# Side-chain replacements in a minibinder against a RusA family endonuclease

The target is a RusA family crossover junction endodeoxyribonuclease from *Clostridium botulinum*. Its site is a largely helical surface of aromatic, polar and lysine side chains, bordered by loops.

Target sequence: MKLEINGQELTHWETGKLIKRLPGMNDIVKESKKGRGCYQPYSKMKQYYQTIIYSKAVKLPGFNKVNITIDWYEPNAKRDIDNITAGSKFILDALVKASIIQDDSQKFVKALYHNIHIDKKNPRIEVTLKE

The starting binder has 80 residues, forming two helices joined by a long loop.

Starting sequence: NLEELEEMFEAAFKEFEKLKREMEKDAKYEDYDEDDFGDDKKDYGKDPETREKFAKLNKALDILIRLMDLMEEARRRRRQ

Here is the predicted structure of the unmutated complex.
């Protein structure tokens, strides 16, 4: 079973500028350090991308125990692999919230594989769930 | 009930998509810059009109997240 997140849907959570990729580790760390009273910028970033992913994930059946493969089709080669794959946080959280997996513990997710590709013309993220 | 929540979610998600498209329409005057994600030399969020659109988007997101939580709970109850 597979879901796809098209890069054309991936815009900046504050401005709408096309960015073609999920936030990475550097973005997560940066936004996590901000905050003013009740405004929590990281929470808004997380809600935005979780909502986009959730809308695709709810179409999937539920699984008991899975291997998850994420194929990252980046628009260029500029980001390091650990920066890119931190974005899996938004994907896993959306899968849990949509009840596709019960949670992301070892009981329900056996493995998380990452493959990095470059596809400037069709940047996207493909998530494959396999029992 | 879950079916009612799903209808409310669909309606709220359409509003979210509308607001998202409105933000994207104005932002297209600036070329995509593959290097600038998170490390901004551009004034993300300083434009008052963009801030207003972002505030509306945030209200839509708050509703959607609440609906997601309610639907998750409804699914748990149905599993009995």
């Amino acid at each position: 079973m597979k879901l796809e997140i098209n890069g054309q849907e991936l815009t900046h959570w504050e401005t709408g500028k096309l960015i073609k990729r999920l936030p990475g580790m550097n973005d997560i760390v940066k936004e996590s350090k901000k905050g003013r009273g009740c405004y929590q910028p990281y929470s808004k970033m997380k809600q935005y991308y979780q909502t986009i992913i959730y809308s695709k994930a709810v179409k999937l059946p539920g699984f008991n125990k899975v291997n998850i493969t994420i194929d990252w089709y980046e628009p260029n080669a500029k980001r390091d692999i650990d920066n890119i794959t931190a974005g899996s946080k938004f994907i896993l959280d959306a899968l849990v919230k949509a009840s596709i997996i019960q949670d992301d513990s070892q009981k329900f997710v056996k493995a998380l594989y990452h493959n990095i590709h470059i596809d400037k013309k069709n940047p996207r993220i493909e998530v494959t769930l396999k029992e | 009930n879950l079916e009612e929540l799903e209808e409310m979610f669909e309606a709220a998600f359409k509003e979210f998509e509308k607001l998202k498209r409105e933000m994207e329409k104005d932002a297209k005057y600036e070329d995509y810059d593959e290097d600038d994600f998170g490390d901004d030399k551009k004034d993300y969020g300083k434009d008052p009109e963009t801030r207003e659109k972002f505030a509306k988007l945030n209200k839509a997101l708050d509703i959607l997240i609440r609906l997601m939580d309610l639907m998750e709970e409804a699914r748990r109850r149905r599993r009995q």

All structures and effects on binding described here are computed predictions, not measurements. Each design makes replacements in the current lead, the best binder up to that point. Residues belong to the binder unless assigned to the target.

## Methionine for Asn58, glutamine for Met68

With methionine in place of Asn58 and glutamine in place of Met68, the design is a better predicted binder than the start. Met58 keeps the contact with target Lys44. Gln68 still lies against target Tyr54 and Lys97, and its amide adds hydrogen bonds to target Gln50 and Thr51. That polar match may explain the gain, although neither replacement is tested alone. Both are carried forward.

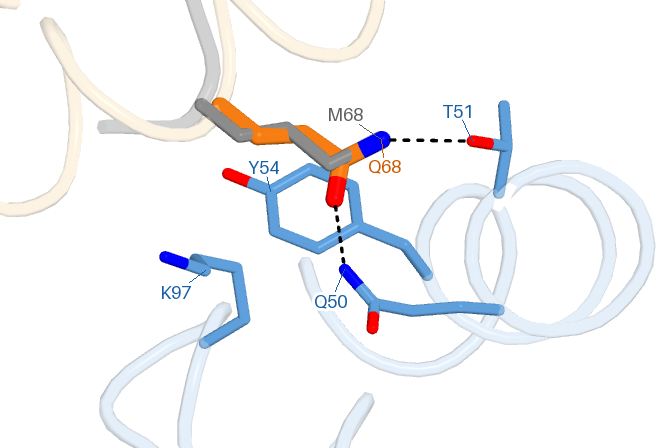
Glutamine (orange) in place of Met68 (gray), with target Gln50, Thr51, Tyr54 and Lys97 (blue). Here and below, any dashes link polar atoms that lie close in one sampled model; the discussion ignores those that don't recur across predictions.

## Tyrosine for Phe37, phenylalanine for Leu64

Tyrosine in place of Phe37, with phenylalanine in place of Leu64, comes out far behind in the prediction. Loop position 37 loses its contacts with target His12, Ile19, Pro23 and Asp27. Phe64 reaches target Tyr54 as well as Thr51, and the binder shifts, perhaps because the ring fits poorly where leucine sat.

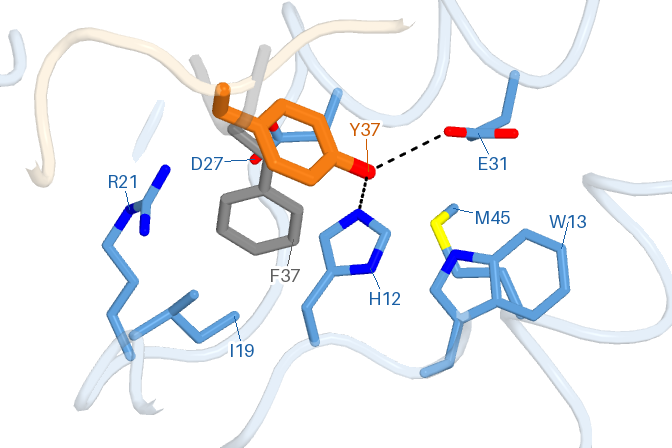
Tyrosine in place of Phe37, with target residues including His12, Ile19 and Asp27.

## Lysine for Asp39, tryptophan for Asp62

Lysine in place of Asp39 and tryptophan in place of Asp62 make the design far inferior by the score. In the current lead, Asp39 only grazes target Lys34, whereas Asp62 on the second helix forms a salt bridge with target Lys44. Trading that charge for a bulky ring is a plausible cause, but the new complex is too uncertain to inspect for contacts.

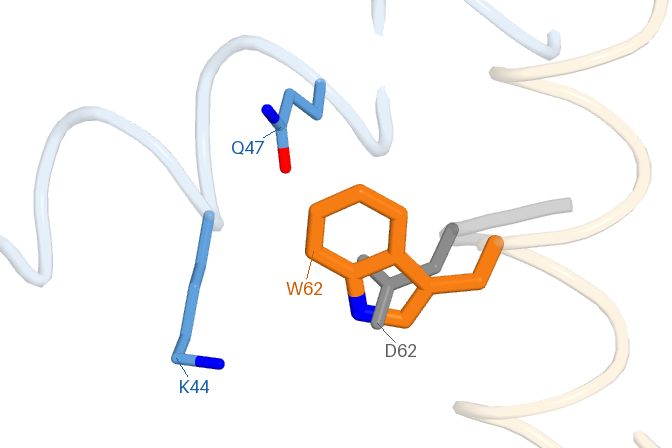
Tryptophan in place of Asp62, with target Lys44 and Gln47.

## Leucine for Asp26, glycine for Phe37

The design with leucine in place of Asp26 and glycine in place of Phe37 comes out ahead in the prediction and becomes the current lead. Position 26, on the first helix, has no lasting target contact before or after, and glycine gives up those of Phe37. Elsewhere, Lys20 regains target Ile52 while Glu24 loses its hydrogen bond to target Thr11. These contacts do not explain the improvement.

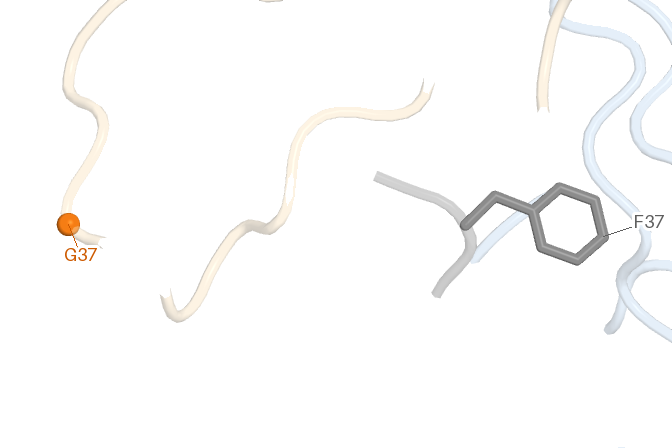
Glycine in place of Phe37, with the old binder laid onto the new pose and no target residue near enough to draw.

## Arginine for Lys20, glutamine for Glu72

Arginine in place of Lys20 and glutamine in place of Glu72 leave the prediction about level, so the current lead stands. Like lysine, Arg20 donates a hydrogen bond to the backbone of target Glu9. Gln72 exchanges a salt bridge with target Lys97 for hydrogen bonds to that residue and the target Val96 backbone, apparently an even trade.

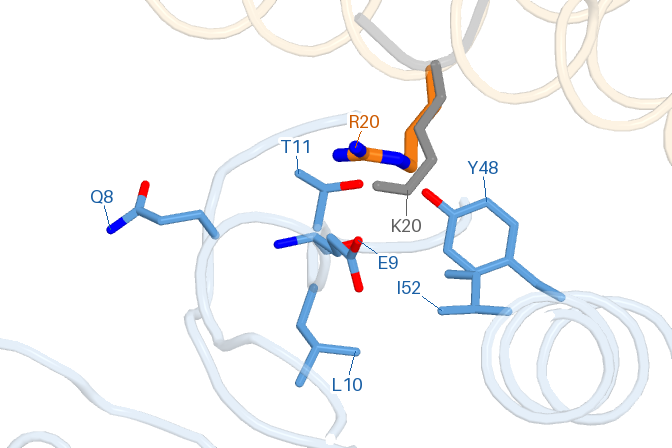
Arginine in place of Lys20, with target Glu9, Tyr48 and Ile52.

## Alanine for Glu24, isoleucine for Arg75

With alanine in place of Glu24 and isoleucine in place of Arg75, the design is about equal by the score and is not kept. Ala24 no longer reaches target Thr11. Ile75 rests against target Ser99 but lacks arginine's hydrogen bonds to target Tyr54, Lys97 and Ser99. A new bond from Arg79 to the target Ser99 backbone may compensate.

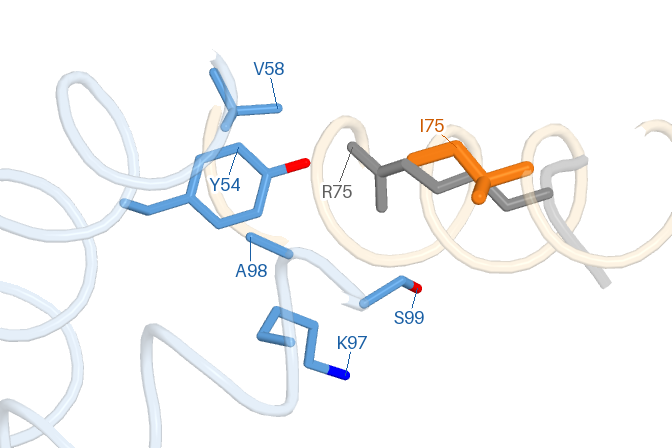
Isoleucine in place of Arg75, with target Tyr54, Lys97 and Ser99.

## Tyrosine for Lys20, glutamine for Glu24

Tyrosine in place of Lys20 and glutamine in place of Glu24 give a far poorer predicted binder. Tyr20 keeps lysine's partners, while position 24 moves from target Thr11 to a hydrogen bond with the target Gln8 backbone. The binder repositions, and Leu64 loses target Thr51. A rigid, neutral ring may suit position 20 less than a flexible cation does.

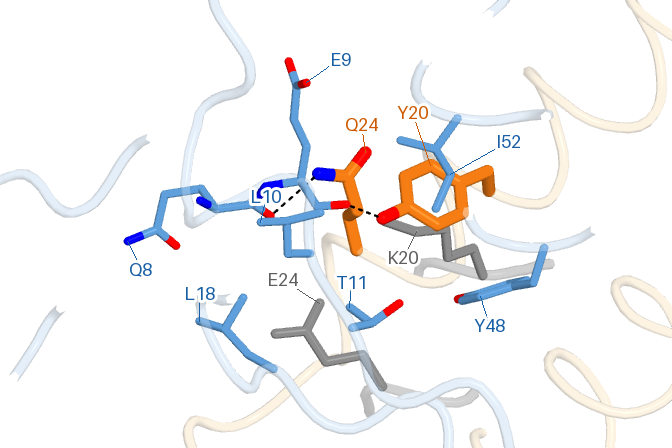
Tyrosine in place of Lys20 and glutamine in place of Glu24, with target Gln8, Glu9, Thr11 and Tyr48.

## Isoleucine for Glu6 and Met71

Isoleucine in place of both Glu6 and Met71 roughly ties with the current lead, which is retained. Ile6 makes new contacts with target Val58 and Lys59, but the shorter, branched Ile71 only brushes target Tyr54, against which methionine rested. Gain and loss may cancel.

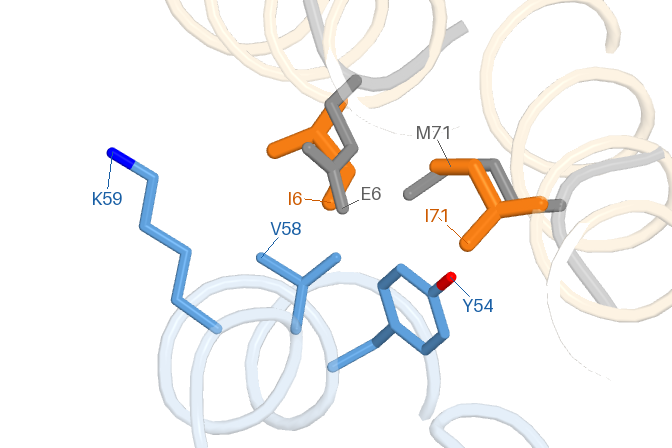
Isoleucine in place of Glu6 and Met71, with target Tyr54, Val58 and Lys59.

## Aspartate for Ala27, phenylalanine for Ile65

Aspartate in place of Ala27, with phenylalanine in place of Ile65, is inferior by the score. Position 27 loosens its contact with target Lys17. Phe65 extends beyond target Gln47 to target Gln50, which loses its hydrogen bond with Gln68, suggesting that the ring intrudes on this polar pairing.

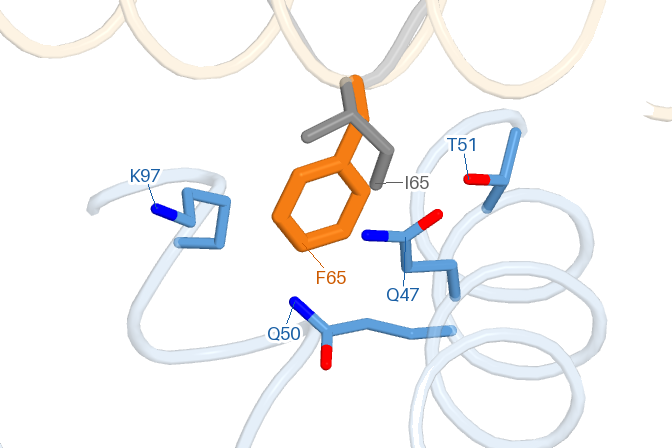
Phenylalanine in place of Ile65, with target Gln47 and Gln50.

## Tyrosine for Asp39, glutamine for Glu72

Tyrosine in place of Asp39 and glutamine in place of Glu72 make little difference to the prediction and are not kept. Tyr39 reaches target His12, where aspartate had no stable partner, and Gln72 again substitutes hydrogen bonds for the salt bridge to target Lys97.

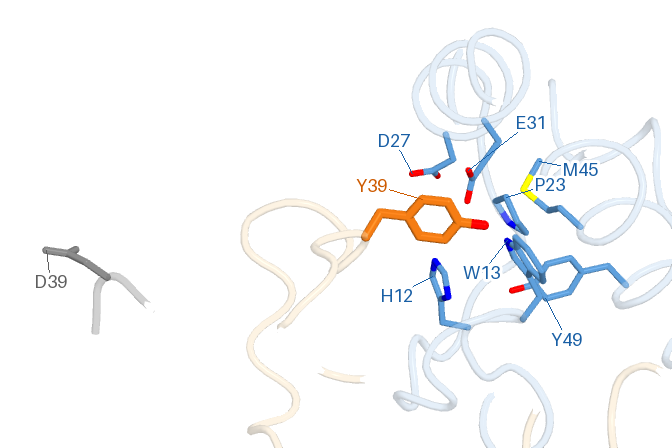
Tyrosine in place of Asp39, with target His12, Pro23 and Asp27 and the old binder laid onto the new pose.

## Phenylalanine for Met23, lysine for Leu64

With phenylalanine in place of Met23 and lysine in place of Leu64, the design falls far behind in the prediction. Phe23 turns glancing contacts into closer ones at target Thr11 and Gly16, and Lys64 adds a hydrogen bond to target Thr51, yet the binder moves on the site. Partly burying a charge where leucine sat may cost more than that bond returns.

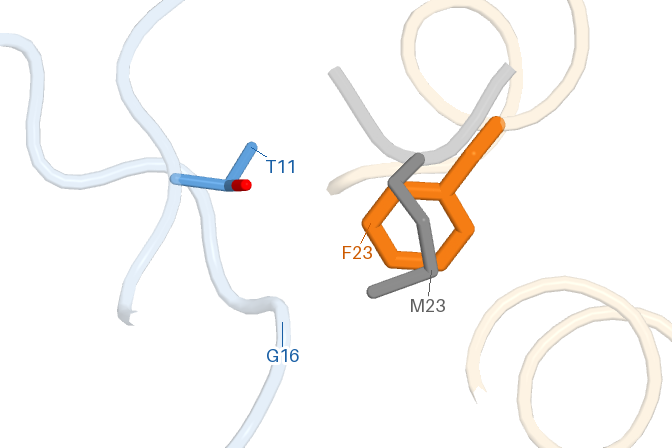
Phenylalanine in place of Met23, with target Thr11 and Gly16 and the old binder laid onto the new pose.

## Arginine for Lys20, glutamate for Asp35

Arginine in place of Lys20 and glutamate in place of Asp35 yield a comparable predicted binder, leaving the current lead unchanged. Arg20 lies against target Glu9 and Tyr48 without lysine's backbone hydrogen bond, which therefore seems dispensable. In the loop, Glu35 merely skims target Lys78.

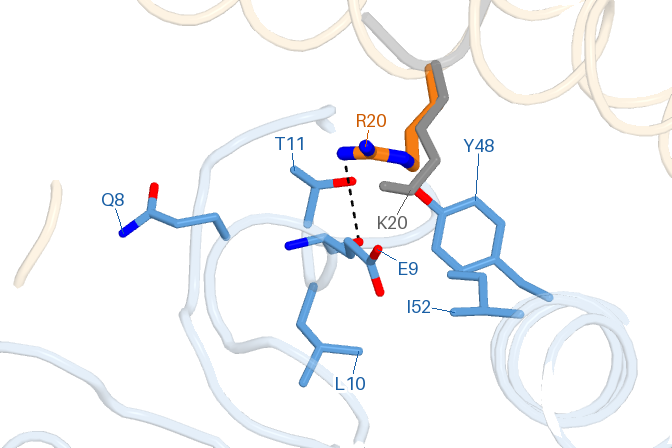
Arginine in place of Lys20, with target Glu9, Tyr48 and Ile52.

## Glutamate for Asp35, tyrosine for Asp39

Glutamate in place of Asp35, with tyrosine in place of Asp39, is about level by the score and is not adopted. Neither aspartate engaged the target consistently. Glu35 grazes target Lys78 and Tyr39 meets target His12, Pro23 and Asp27, so added loop contact appears to count for little.

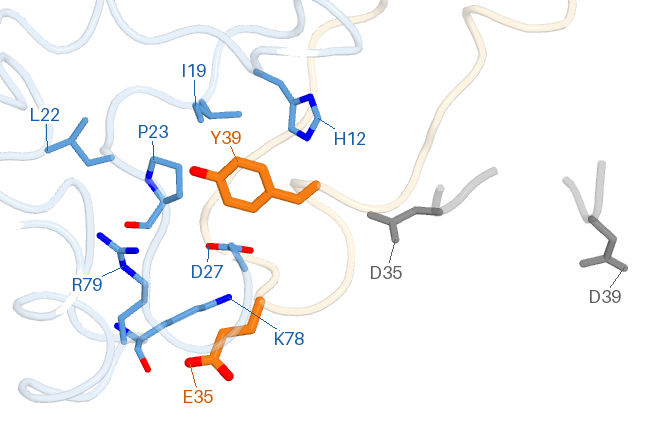
Glutamate in place of Asp35 and tyrosine in place of Asp39, with target His12, Pro23, Asp27 and Lys78 and the old binder laid onto the new pose.

## Leucine for Phe16, phenylalanine for Met58

Leucine in place of Phe16 and phenylalanine in place of Met58 produce a much poorer predicted binder. Position 16 loses its aromatic contact with target Tyr48, while Phe58 keeps target Trp13 and Lys44 and adds target Tyr39. Either the lost ring or the added bulk could be responsible.

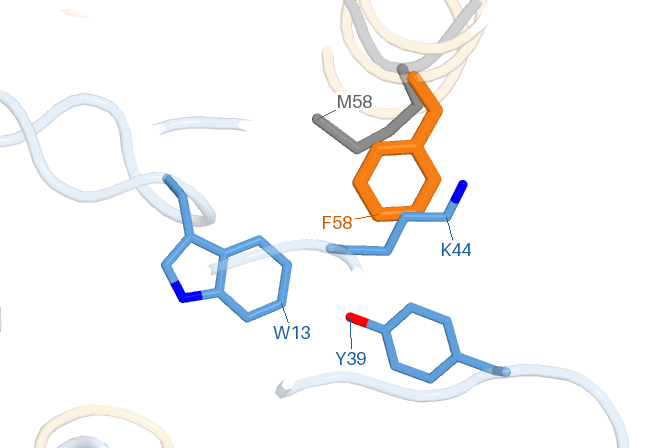
Phenylalanine in place of Met58, with target Trp13, Tyr39 and Lys44.

## Methionine for Phe9, lysine for Glu72

The design with methionine in place of Phe9 and lysine in place of Glu72 comes out behind in the prediction. Met9 keeps target Tyr54 but loses target Ser55. Lys72 breaks the salt bridge with target Lys97 and sets a like charge near it, probably a harsher change than neutral glutamine.

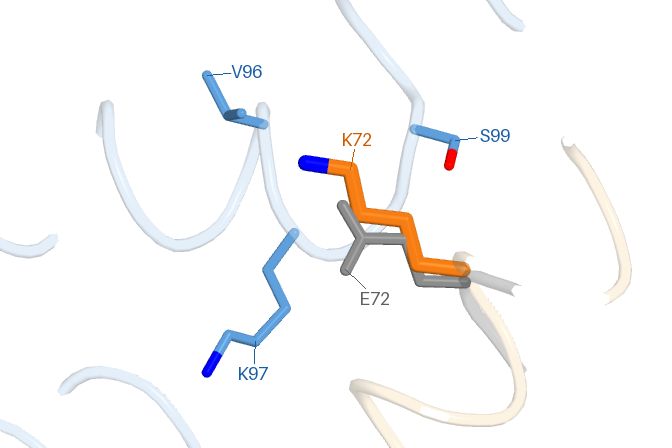
Lysine in place of Glu72, with target Val96, Lys97 and Ser99.

## Histidine for Phe13, methionine for Ile65

Histidine in place of Phe13 and methionine in place of Ile65 give a poorer predicted binder. Met65 preserves the contact with target Gln47, whereas His13 keeps target Ser55 but loses target Thr51. The smaller, more polar ring may cover this helical surface less well.

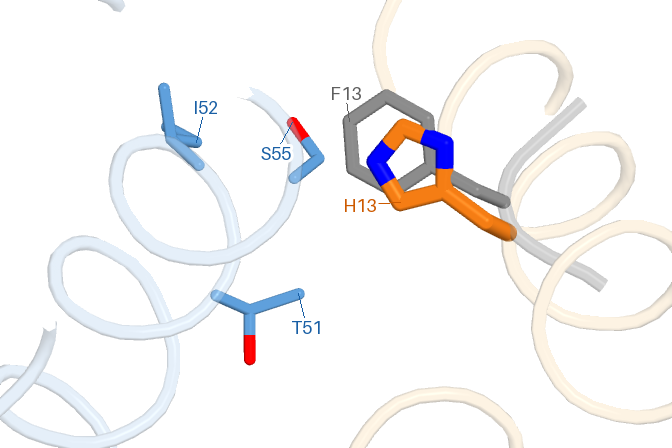
Histidine in place of Phe13, with target Thr51, Ile52 and Ser55.

## Tyrosine for Phe13, histidine for Tyr44

With tyrosine in place of Phe13 and histidine in place of Tyr44, the design roughly matches the current lead by the score and does not displace it. Tyr13 retains phenylalanine's contacts, adds target Ile52 and hydrogen-bonds to target Ser55. Position 44 trades target Thr15 for a bond to the target Glu14 backbone. The added bonds bring no evident advantage.

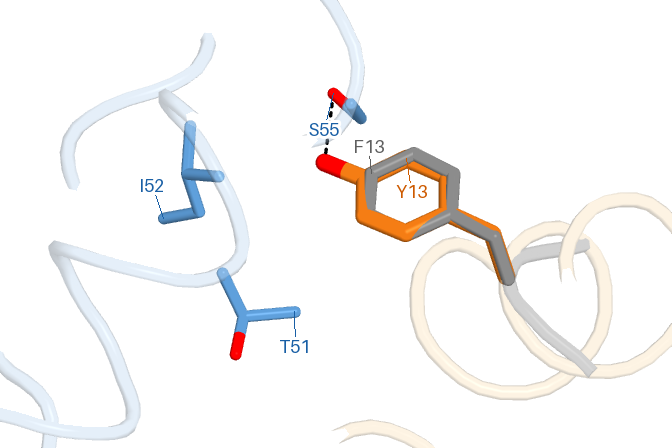
Tyrosine in place of Phe13, with target Thr51, Ile52 and Ser55.

## The final design and the preferences of the site

The best design carries leucine in place of Asp26, glycine in place of Phe37, methionine in place of Asn58 and glutamine in place of Met68. It is a far better predicted binder than the start, with a confidently modelled interface.

Final sequence: NLEELEEMFEAAFKEFEKLKREMEKLAKYEDYDEDDGGDDKKDYGKDPETREKFAKLMKALDILIRLQDLMEEARRRRRQ

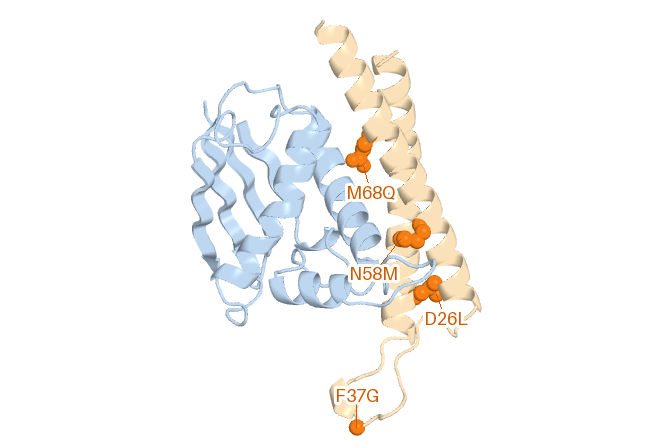
The final complex, with the target pale blue, the binder pale orange and the side chains that differ from the start as orange spheres.

Because replacements come in pairs, preferences at single positions are inferences. The predictions favor an interface carried by both helices, with little reward for loop contacts. On the first helix, they favor large aromatic rings at positions 9, 13 and 16 against target Tyr48, Thr51, Tyr54 and Ser55, and lysine or arginine at 20.

On the second helix, they favor nonaromatic hydrophobic residues at 58, 61, 64 and 65, and glutamine at 68 to bond with target Gln50 and Thr51. Asp62 pairs with target Lys44, and Asp69 and Glu72 with target Lys97, although glutamine also serves at 72. The predictions argue against aromatic bulk at 20, 58, 62, 64 or 65, smaller side chains at 9, 13 or 16, and positive charge at 64 or 72.